Scientist: What is the target, and where does the binder sit?

Colleague: It is a bacterial dinitrogenase iron-molybdenum cofactor biosynthesis domain-containing protein. The site consists of loops rich in glycine and histidine, plus a stretch of helix. Every structure and binding effect here is computed, with nothing measured.

Scientist: The target sequence is: MKIAIPTVNGRLNMHFGHCVAFTLLDINPESKTITATTELDAPPHEPGLLPPWLAERGVNMIIAGGMGQRAQQLFNAQNIEVIVGAPAEDPETLVKAYMAGALEPGQNACDH

The starting minibinder, 94 residues long, is: SINIMDAVDWIELGLQEALPPEEVSESEIKEAVSTIRREVRELGIEKPEAFLRLLKEYAEEYRHDEKLHAIYSEMVYEAKAFVAREEEKARRQQ

A model of the two together, with the target as the first chain:
């Protein structure tokens, strides 16, 4: 399973649409371990480009600070699950929180 | 050759990606986009520089309204990106 996190200065970038980099983390969901970490430069800015671009790279989930419902629907159309409301933490901390059940798809935007 | 209504559609998706619902609601985004769509039609805006001027005027007018300023400032950014993208496509087709 591959998780994408938009990153700046080693932490989650709260502004997904302006991000210039992603951290991709491979996890084994049964052992709850991170098996690989890769950093990628984002493509040039274009709204709607990122969901298919990440799907082509094998991404199954994105963890972001927030995004509008239409943007989330574009990810879901690529079979990419979306977690919103995540804090500006380092990617490993966020993925470990996900695997521990502390971050779930579709939950966090409305609680704050 | 640049279609201003296509620019407005590009802008709406860009706002969804750049402005989280916690900062600016989706209804506030839709209302602002509807306002610009109406202005473009009523003023007959067909040229990119006139469209950019309209958006900059809205951003400046609302500079003291945190949410509206964020929306219209992002529209200026997205409109510039769209125009640059469309001009690049036109150059490659020649």
């Amino acid at each position: 399973m591959k998780i994408a996190i938009p990153t700046v200065n080693g932490r989650l970038n709260m502004h997904f649409g302006h991000c210039v980099a992603f951290t991709l983390l491979d996890i084994n969901p049964e052992s709850k371990t991170i098996t690989a970490t890769t950093e990628l430069d984002a493509p040039p800015h274009e709204p709607g480009l990122l969901p298919p671009w990440l799907a082509e790279r094998g991404v199954n989930m994105i963890i972001a600070g927030g995004m509008g419902q239409r943007a989330q629907q574009l990810f879901n159309a690529q079979n990419i699950e979306v977690i919103v409301g995540a804090p500006a933490e380092d990617p490993e901390t966020l993925v470990k929180a996900y695997m521990a059940g502390a971050l779930e798809p579709g939950q966090n935007a409305c609680d704050h | 050759s640049i279609n201003i209504m296509d620019a407005v559609d590009w802008i709406e998706l860009g706002l969804q990606e750049a402005l989280p619902p916690e900062e600016v609601s989706e209804s506030e985004i839709k209302e602002a986009v509807s306002t610009i769509r109406r202005e473009v039609r009523e003023l007959g805006i067909e040229k990119p520089e006139a469209f950019l001027r309209l958006l900059k005027e809205y951003a400046e007018e609302y500079r003291h309204d945190e949410k509206l300023h964020a929306i219209y400032s992002e529209m200026v950014y997205e409109a510039k990106a769209f125009v640059a993208r469309e001009e690049e496509k036109a150059r490659r087709q020649q």

Call the best design so far the incumbent. Are E22A and E78P likely to make it stickier? Binder Glu22 grazes target Gly65, while Glu78 hydrogen-bonds to and rests against target His45.

Colleague: No, it is predicted to be less sticky, and no reliable pose emerges. Proline cannot make that side-chain bond and may disrupt helix 4, though either mutation could contribute.

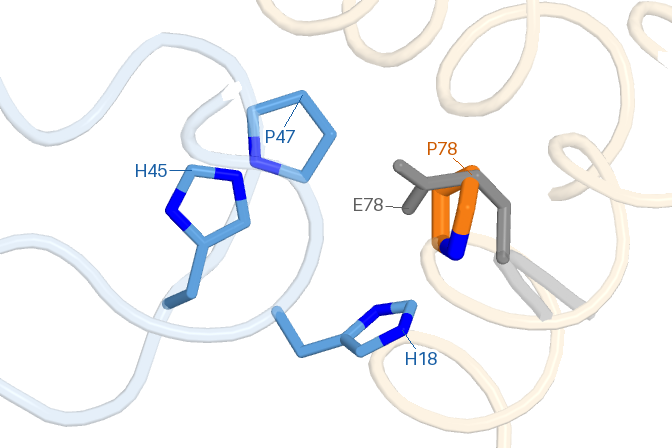
E78P near target His18, His45 and Pro47, with the old side chain gray, the new one orange and target residues blue. Throughout, dashed lines are the polar contacts of just the one model drawn; the discussion ignores those that don't recur across predictions.

Scientist: Rate L13N, P21Q and E22M: helps, hurts or neutral? Leu13 lies against target Pro47, Arg70 and Leu74, Pro21 against target Met67 and Gly68, and Glu22 grazes target Gly65.

Colleague: The set hurts predicted binding badly, leaving the mutant's placement uncertain. Making nonpolar contact residues polar may be the cost.

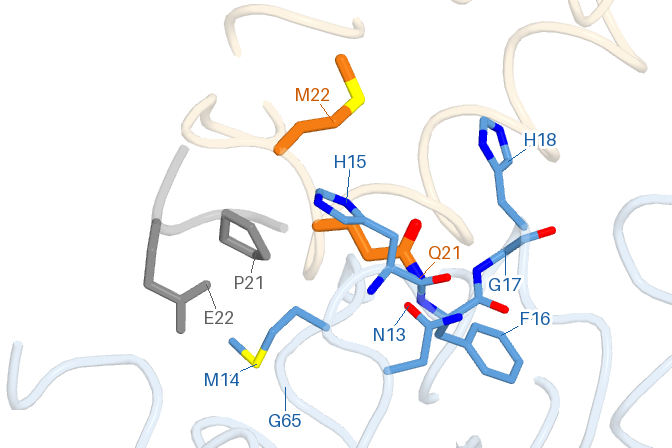
P21Q and E22M overlaid on the earlier pose, near target Asn13 through His18 and Gly65.

Scientist: Would ordering S27E with E74Q give me a better binder? Ser27 has no lasting target contact, and Glu74 hydrogen-bonds to target His18.

Colleague: Yes, a far better one by prediction, and it becomes the incumbent. Gln74 keeps that bond, and the pose shifts. The binder's Gln16 backbone now bonds to the backbone of target Gln69 and Arg70, leaving target Gly68 to pair with the binder's Glu17 backbone. Contacts with target Leu74 and Phe16 go. A neutral amide may suit the histidine better, but neither mutation is tested alone.

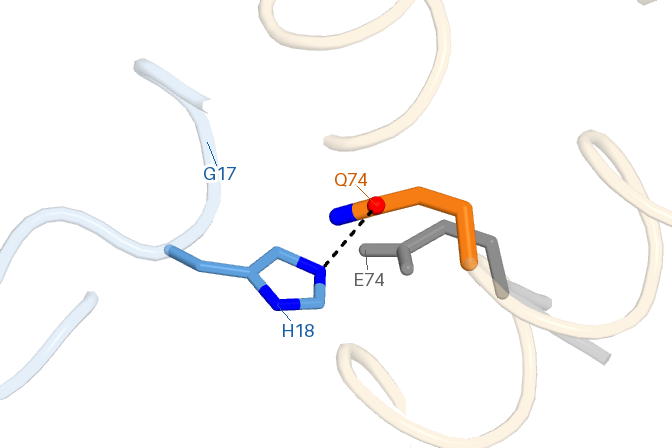
E74Q beside target Gly17 and His18.

Scientist: Are Q16E, K47S and E78A likely to make this incumbent stickier? Besides its backbone bonds, Gln16 leans on target Arg70. Lys47 has no steady contact, and Glu78 bonds to target His45.

Colleague: No, the expectation is much less sticky, with no dependable pose. Alanine cannot keep the histidine bond, and the new charge at binder position 16 may also matter.

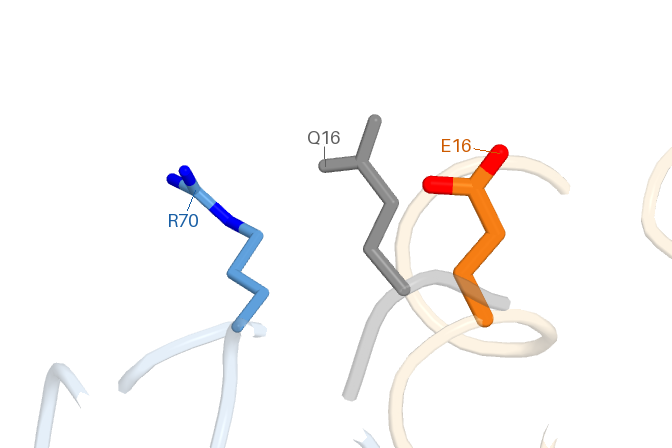
Q16E beside target Arg70.

Scientist: Rate E17Y, Y77H and E78L. Glu17 touches target Pro47 and Ala71, bonds to the target's Gly48 backbone and forms a salt bridge with its Arg70. Tyr77 lies against target His18 and His45, and Glu78 bonds to the latter.

Colleague: They hurt modelled binding severely, and no clear pose results. Tyrosine cannot replace a salt bridge, and the histidine contacts are altered too, so several losses may combine.

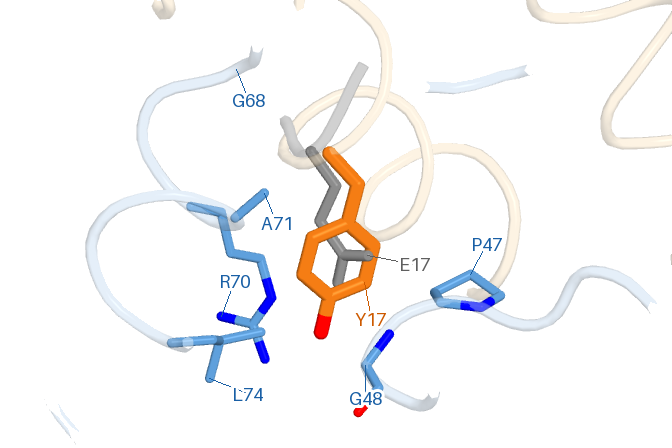
E17Y overlaid on the earlier pose, near target Pro47, Gly48, Gly68 and Arg70.

Scientist: Would ordering W10M, E17S and P20N improve on what I have? Trp10 covers target Glu46 and Pro47, Glu17 reaches target Gly48 and Arg70, and Pro20 rests on target Gly66.

Colleague: No, expect a far worse binder, one that cannot be placed with confidence. Serine is probably too short to stand in for glutamate, and the broad tryptophan ring and stiff proline go with it.

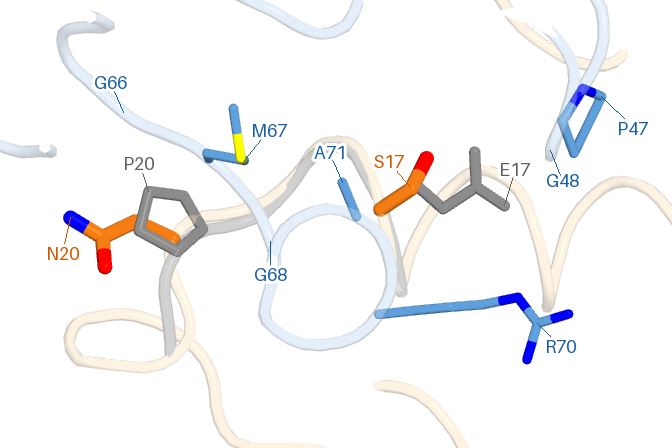
E17S and P20N overlaid on the earlier pose, near target Gly48, Gly66 and Arg70.

Scientist: Are L13Y and G14A likely to add stickiness? Leu13 sits against target Pro47 and Arg70, and Gly14 just brushes that proline.

Colleague: No, predicted binding drops sharply. Tyr13 touches only the proline, which Ala14 still just brushes. Binder Glu17 loses its salt bridge, Trp10 trades target Glu46 for His45, and binder Tyr77 leaves that histidine. Extra bulk on helix 1 may displace neighboring contacts.

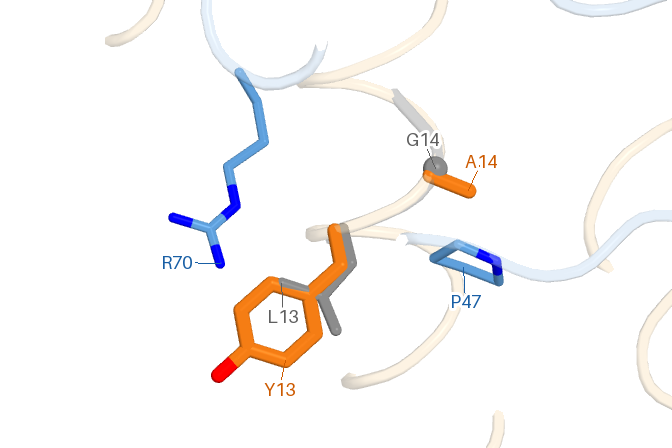
L13Y and G14A beside target Pro47 and Arg70.

Scientist: Do E26L, E61K and A81S help, hurt or do nothing? In the incumbent, neither Glu26 nor Glu61 steadily touches the target, while Ala81 meets target His45.

Colleague: They help predicted binding, so this mutant becomes the incumbent. Ser81 still meets the histidine, and Leu26 and Lys61 make no steady contact. The contacts don't explain the gain.

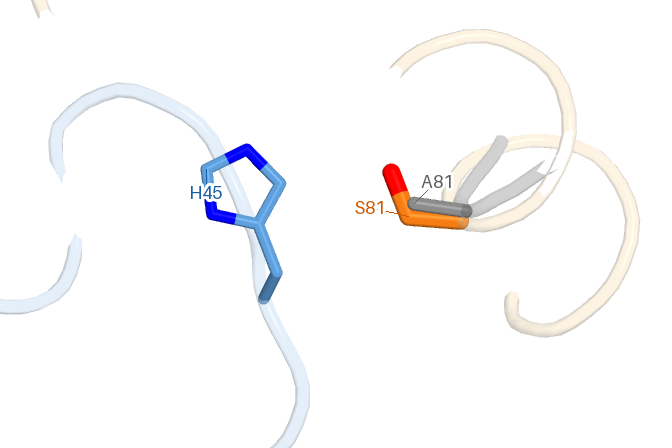
A81S beside target His45.

Scientist: Would ordering Q74E with E78Q get me a better binder? Gln74 hydrogen-bonds to target His18, and Glu78 to target His45.

Colleague: No, a worse one is predicted. Both bonds survive, Glu74 also presses against target His18, and binder Trp10 gains contact with target His45. Since the acid and amide simply swap places, the location of the charge may matter.

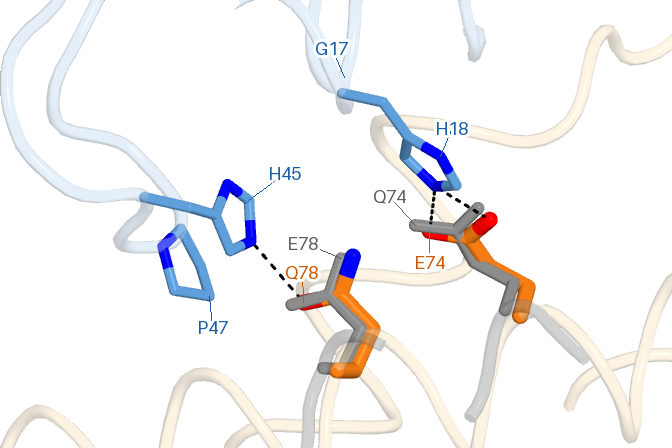
E78Q and Q74E near target His18 and His45.

Scientist: Should E22L, Y77S and S81N make it stickier? Glu22 now skims target Asn108, Tyr77 spans target His18 and His45, and Ser81 adjoins the latter.

Colleague: No, it is computed to be far less sticky, without a trustworthy pose. Serine lacks the ring that lies against the histidines, which is a plausible cause, though not an isolated one.

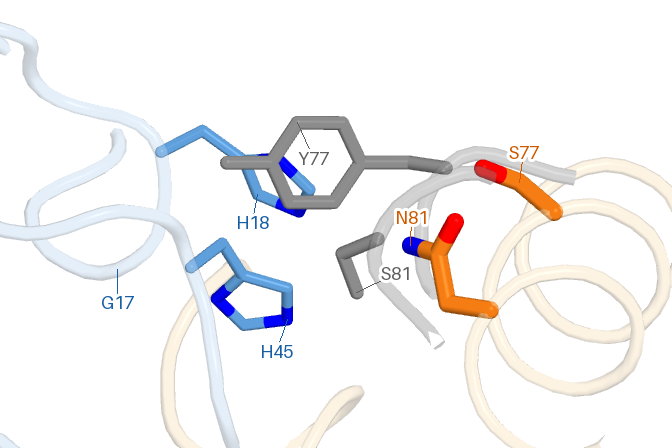
Y77S and S81N near target Gly17, His18 and His45.

Scientist: Rate L13M, E78T and S81A. Leu13 contacts target Pro47 and Arg70, while Glu78 and Ser81 share target His45.

Colleague: They hurt, according to the prediction. Met13, Thr78 and Ala81 all keep the same partners, hydrogen bond included, so the contacts offer no clear reason.

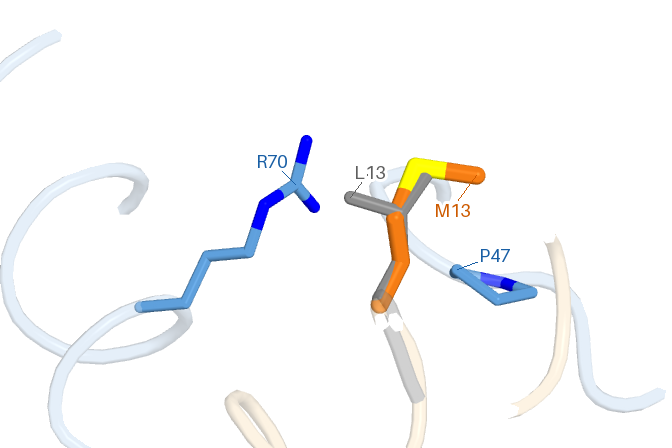
L13M beside target Pro47 and Arg70.

Scientist: Would P20I with R85K be a better binder to order? Pro20 rests on target Gly66, and Arg85 lies along target Glu46 in a salt bridge.

Colleague: No, it is predicted to be far worse, and its pose is unresolved. Isoleucine may loosen the binder's loop, while lysine keeps the charge but lacks arginine's reach and flat bonding group.

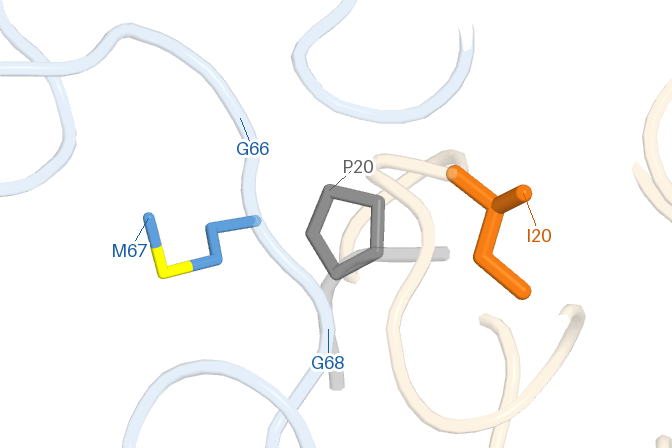
P20I overlaid on the earlier pose, near target Gly66, Met67 and Gly68.

Scientist: Is Y77Q with R85K likely to be stickier? That replaces the ring against target His18 and His45, and again the arginine paired with target Glu46.

Colleague: No, modelled binding is much weaker, with no convincing placement. Glutamine probably cannot supply a ring's flat surface, but R85K, shared with the previous mutant, could contribute to both results.

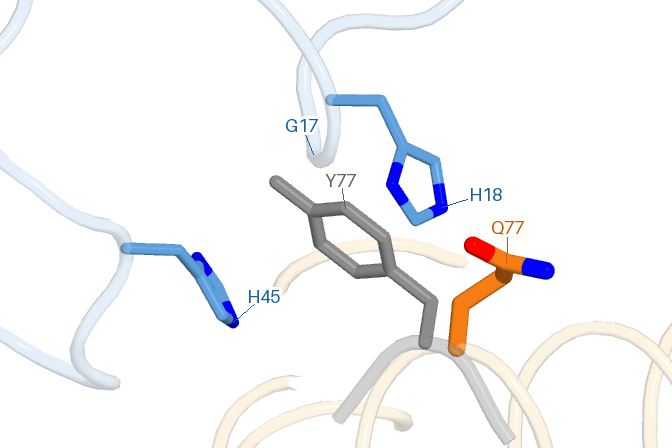
Y77Q near target Gly17, His18 and His45.

Scientist: How do you rate P20D with Q74L? Pro20 touches target Gly66, and Gln74 bonds to target His18.

Colleague: The pair hurts predicted binding greatly. Asp20 only grazes target Met67, Leu74 touches target His18 without a hydrogen bond, and binder Ser81 loses target His45. Both loop shape and polar pairing probably suffer.

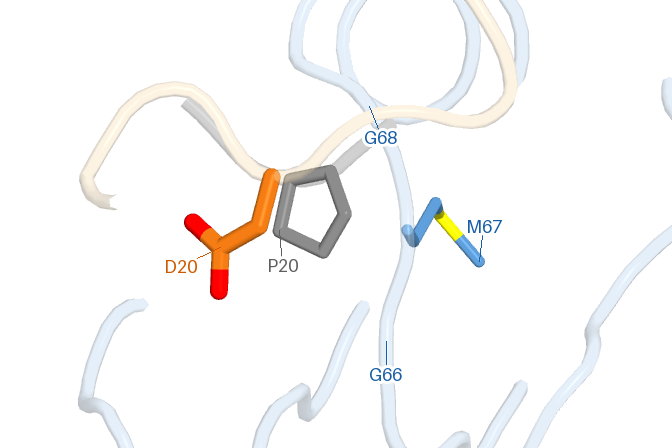
P20D near target Gly66, Met67 and Gly68.

Scientist: Would ordering Q74E with E78L beat the incumbent? The old residues hydrogen-bond to target His18 and His45, respectively.

Colleague: No, expect a far worse binder. Glu74 bonds to and presses on its histidine, but Leu78 only touches its own, and binder Glu17 loses target Arg70, salt bridge included. The earlier Q74E mutant with Gln78 suffers less, which suggests position 78 needs a hydrogen-bonding side chain.

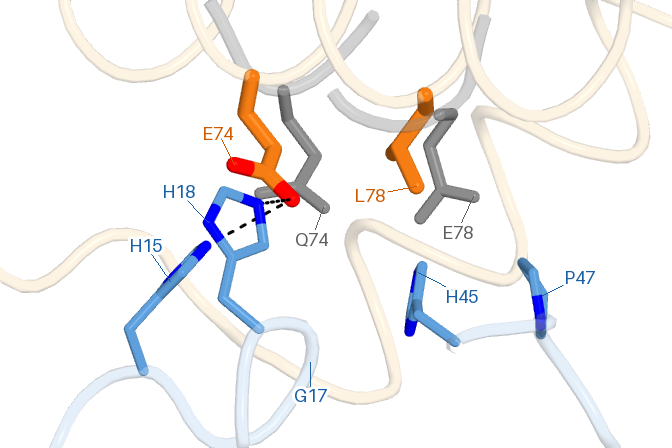
Q74E and E78L near target His15, His18 and His45.

Scientist: Are Y77T and E78M likely to increase stickiness? Tyr77 contacts target His18 and His45, and Glu78 bonds to the latter.

Colleague: No, computed binding falls steeply, and the pose is uncertain. Removing the ring and the polar partner together probably leaves the histidines poorly matched.

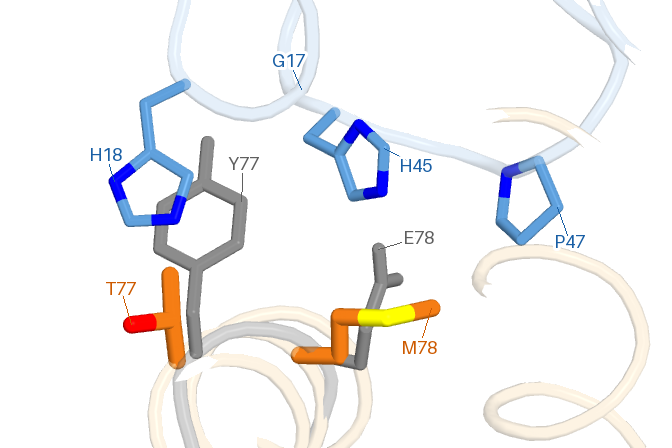
Y77T and E78M overlaid on the earlier pose, near target His18 and His45.

Scientist: Rate W10I with P21N. Trp10 covers target Glu46 and Pro47, and Pro21 meets target Gly68.

Colleague: They hurt predicted binding heavily. Ile10 reaches only target Pro47, which binder Leu13 now leaves, and Asn21 has no stable contact. Binder Arg85 trades its salt bridge for a bond to the target's His45 backbone. A smaller side chain and a looser loop may together unsettle the interface.

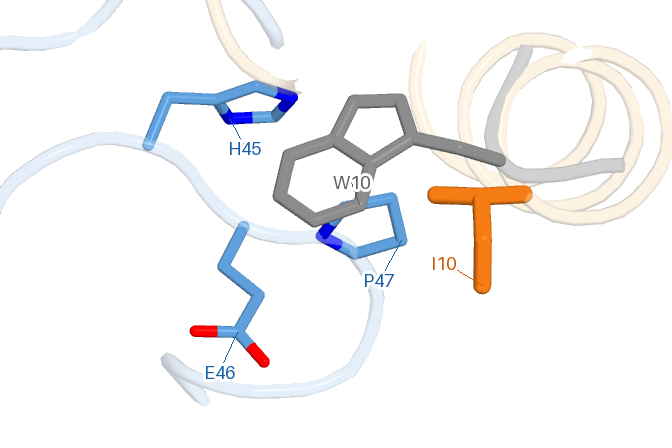
W10I near target His45, Glu46 and Pro47.

Scientist: Which design comes out best overall?

Colleague: The one carrying S27E and E74Q plus E26L, E61K and A81S. It is predicted to bind far better than the start, with a confidently modelled interface. Its sequence is: SINIMDAVDWIELGLQEALPPEEVSLEEIKEAVSTIRREVRELGIEKPEAFLRLLKEYAEKYRHDEKLHAIYSQMVYEAKSFVAREEEKARRQQ

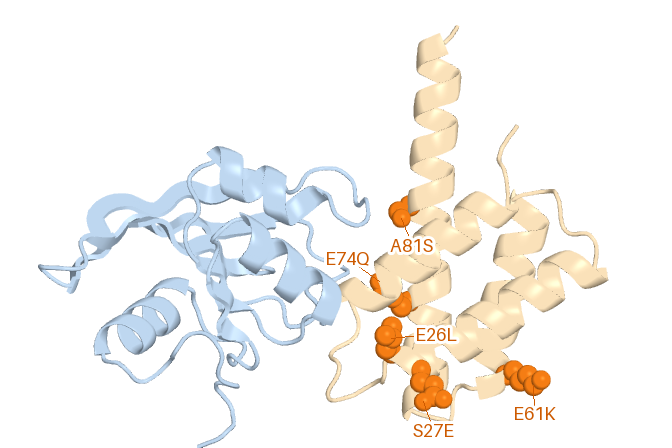
The final complex, with the target pale blue, the binder pale orange and side chains that differ from the start as orange spheres.

Scientist: So what does this target want from a binder?

Colleague: On helix 1, the predictions favor a broad aromatic, Trp10, over target Glu46 and Pro47, and a medium nonpolar residue, Leu13, against target Pro47 and Arg70. Binder Gln16 and Glu17 pair their backbones with target Gly68 through Arg70, while the glutamate also engages the target's Gly48 backbone and Arg70 charge. The binder's rigid Pro20 and Pro21 lie against target glycines.

On helix 4, they favor a neutral amide, Gln74, at target His18, the Tyr77 ring across target His18 and His45, and hydrogen-bonding Glu78 and small Ser81 beside the latter. Binder Arg85 supplies a positive charge for target Glu46.

They disfavor shrinking the aromatics, replacing the loop prolines or Glu17, crowding binder positions 13 and 14, and making 74 or 78 nonpolar. Every mutant combines mutations, so these preferences for individual positions remain inferences.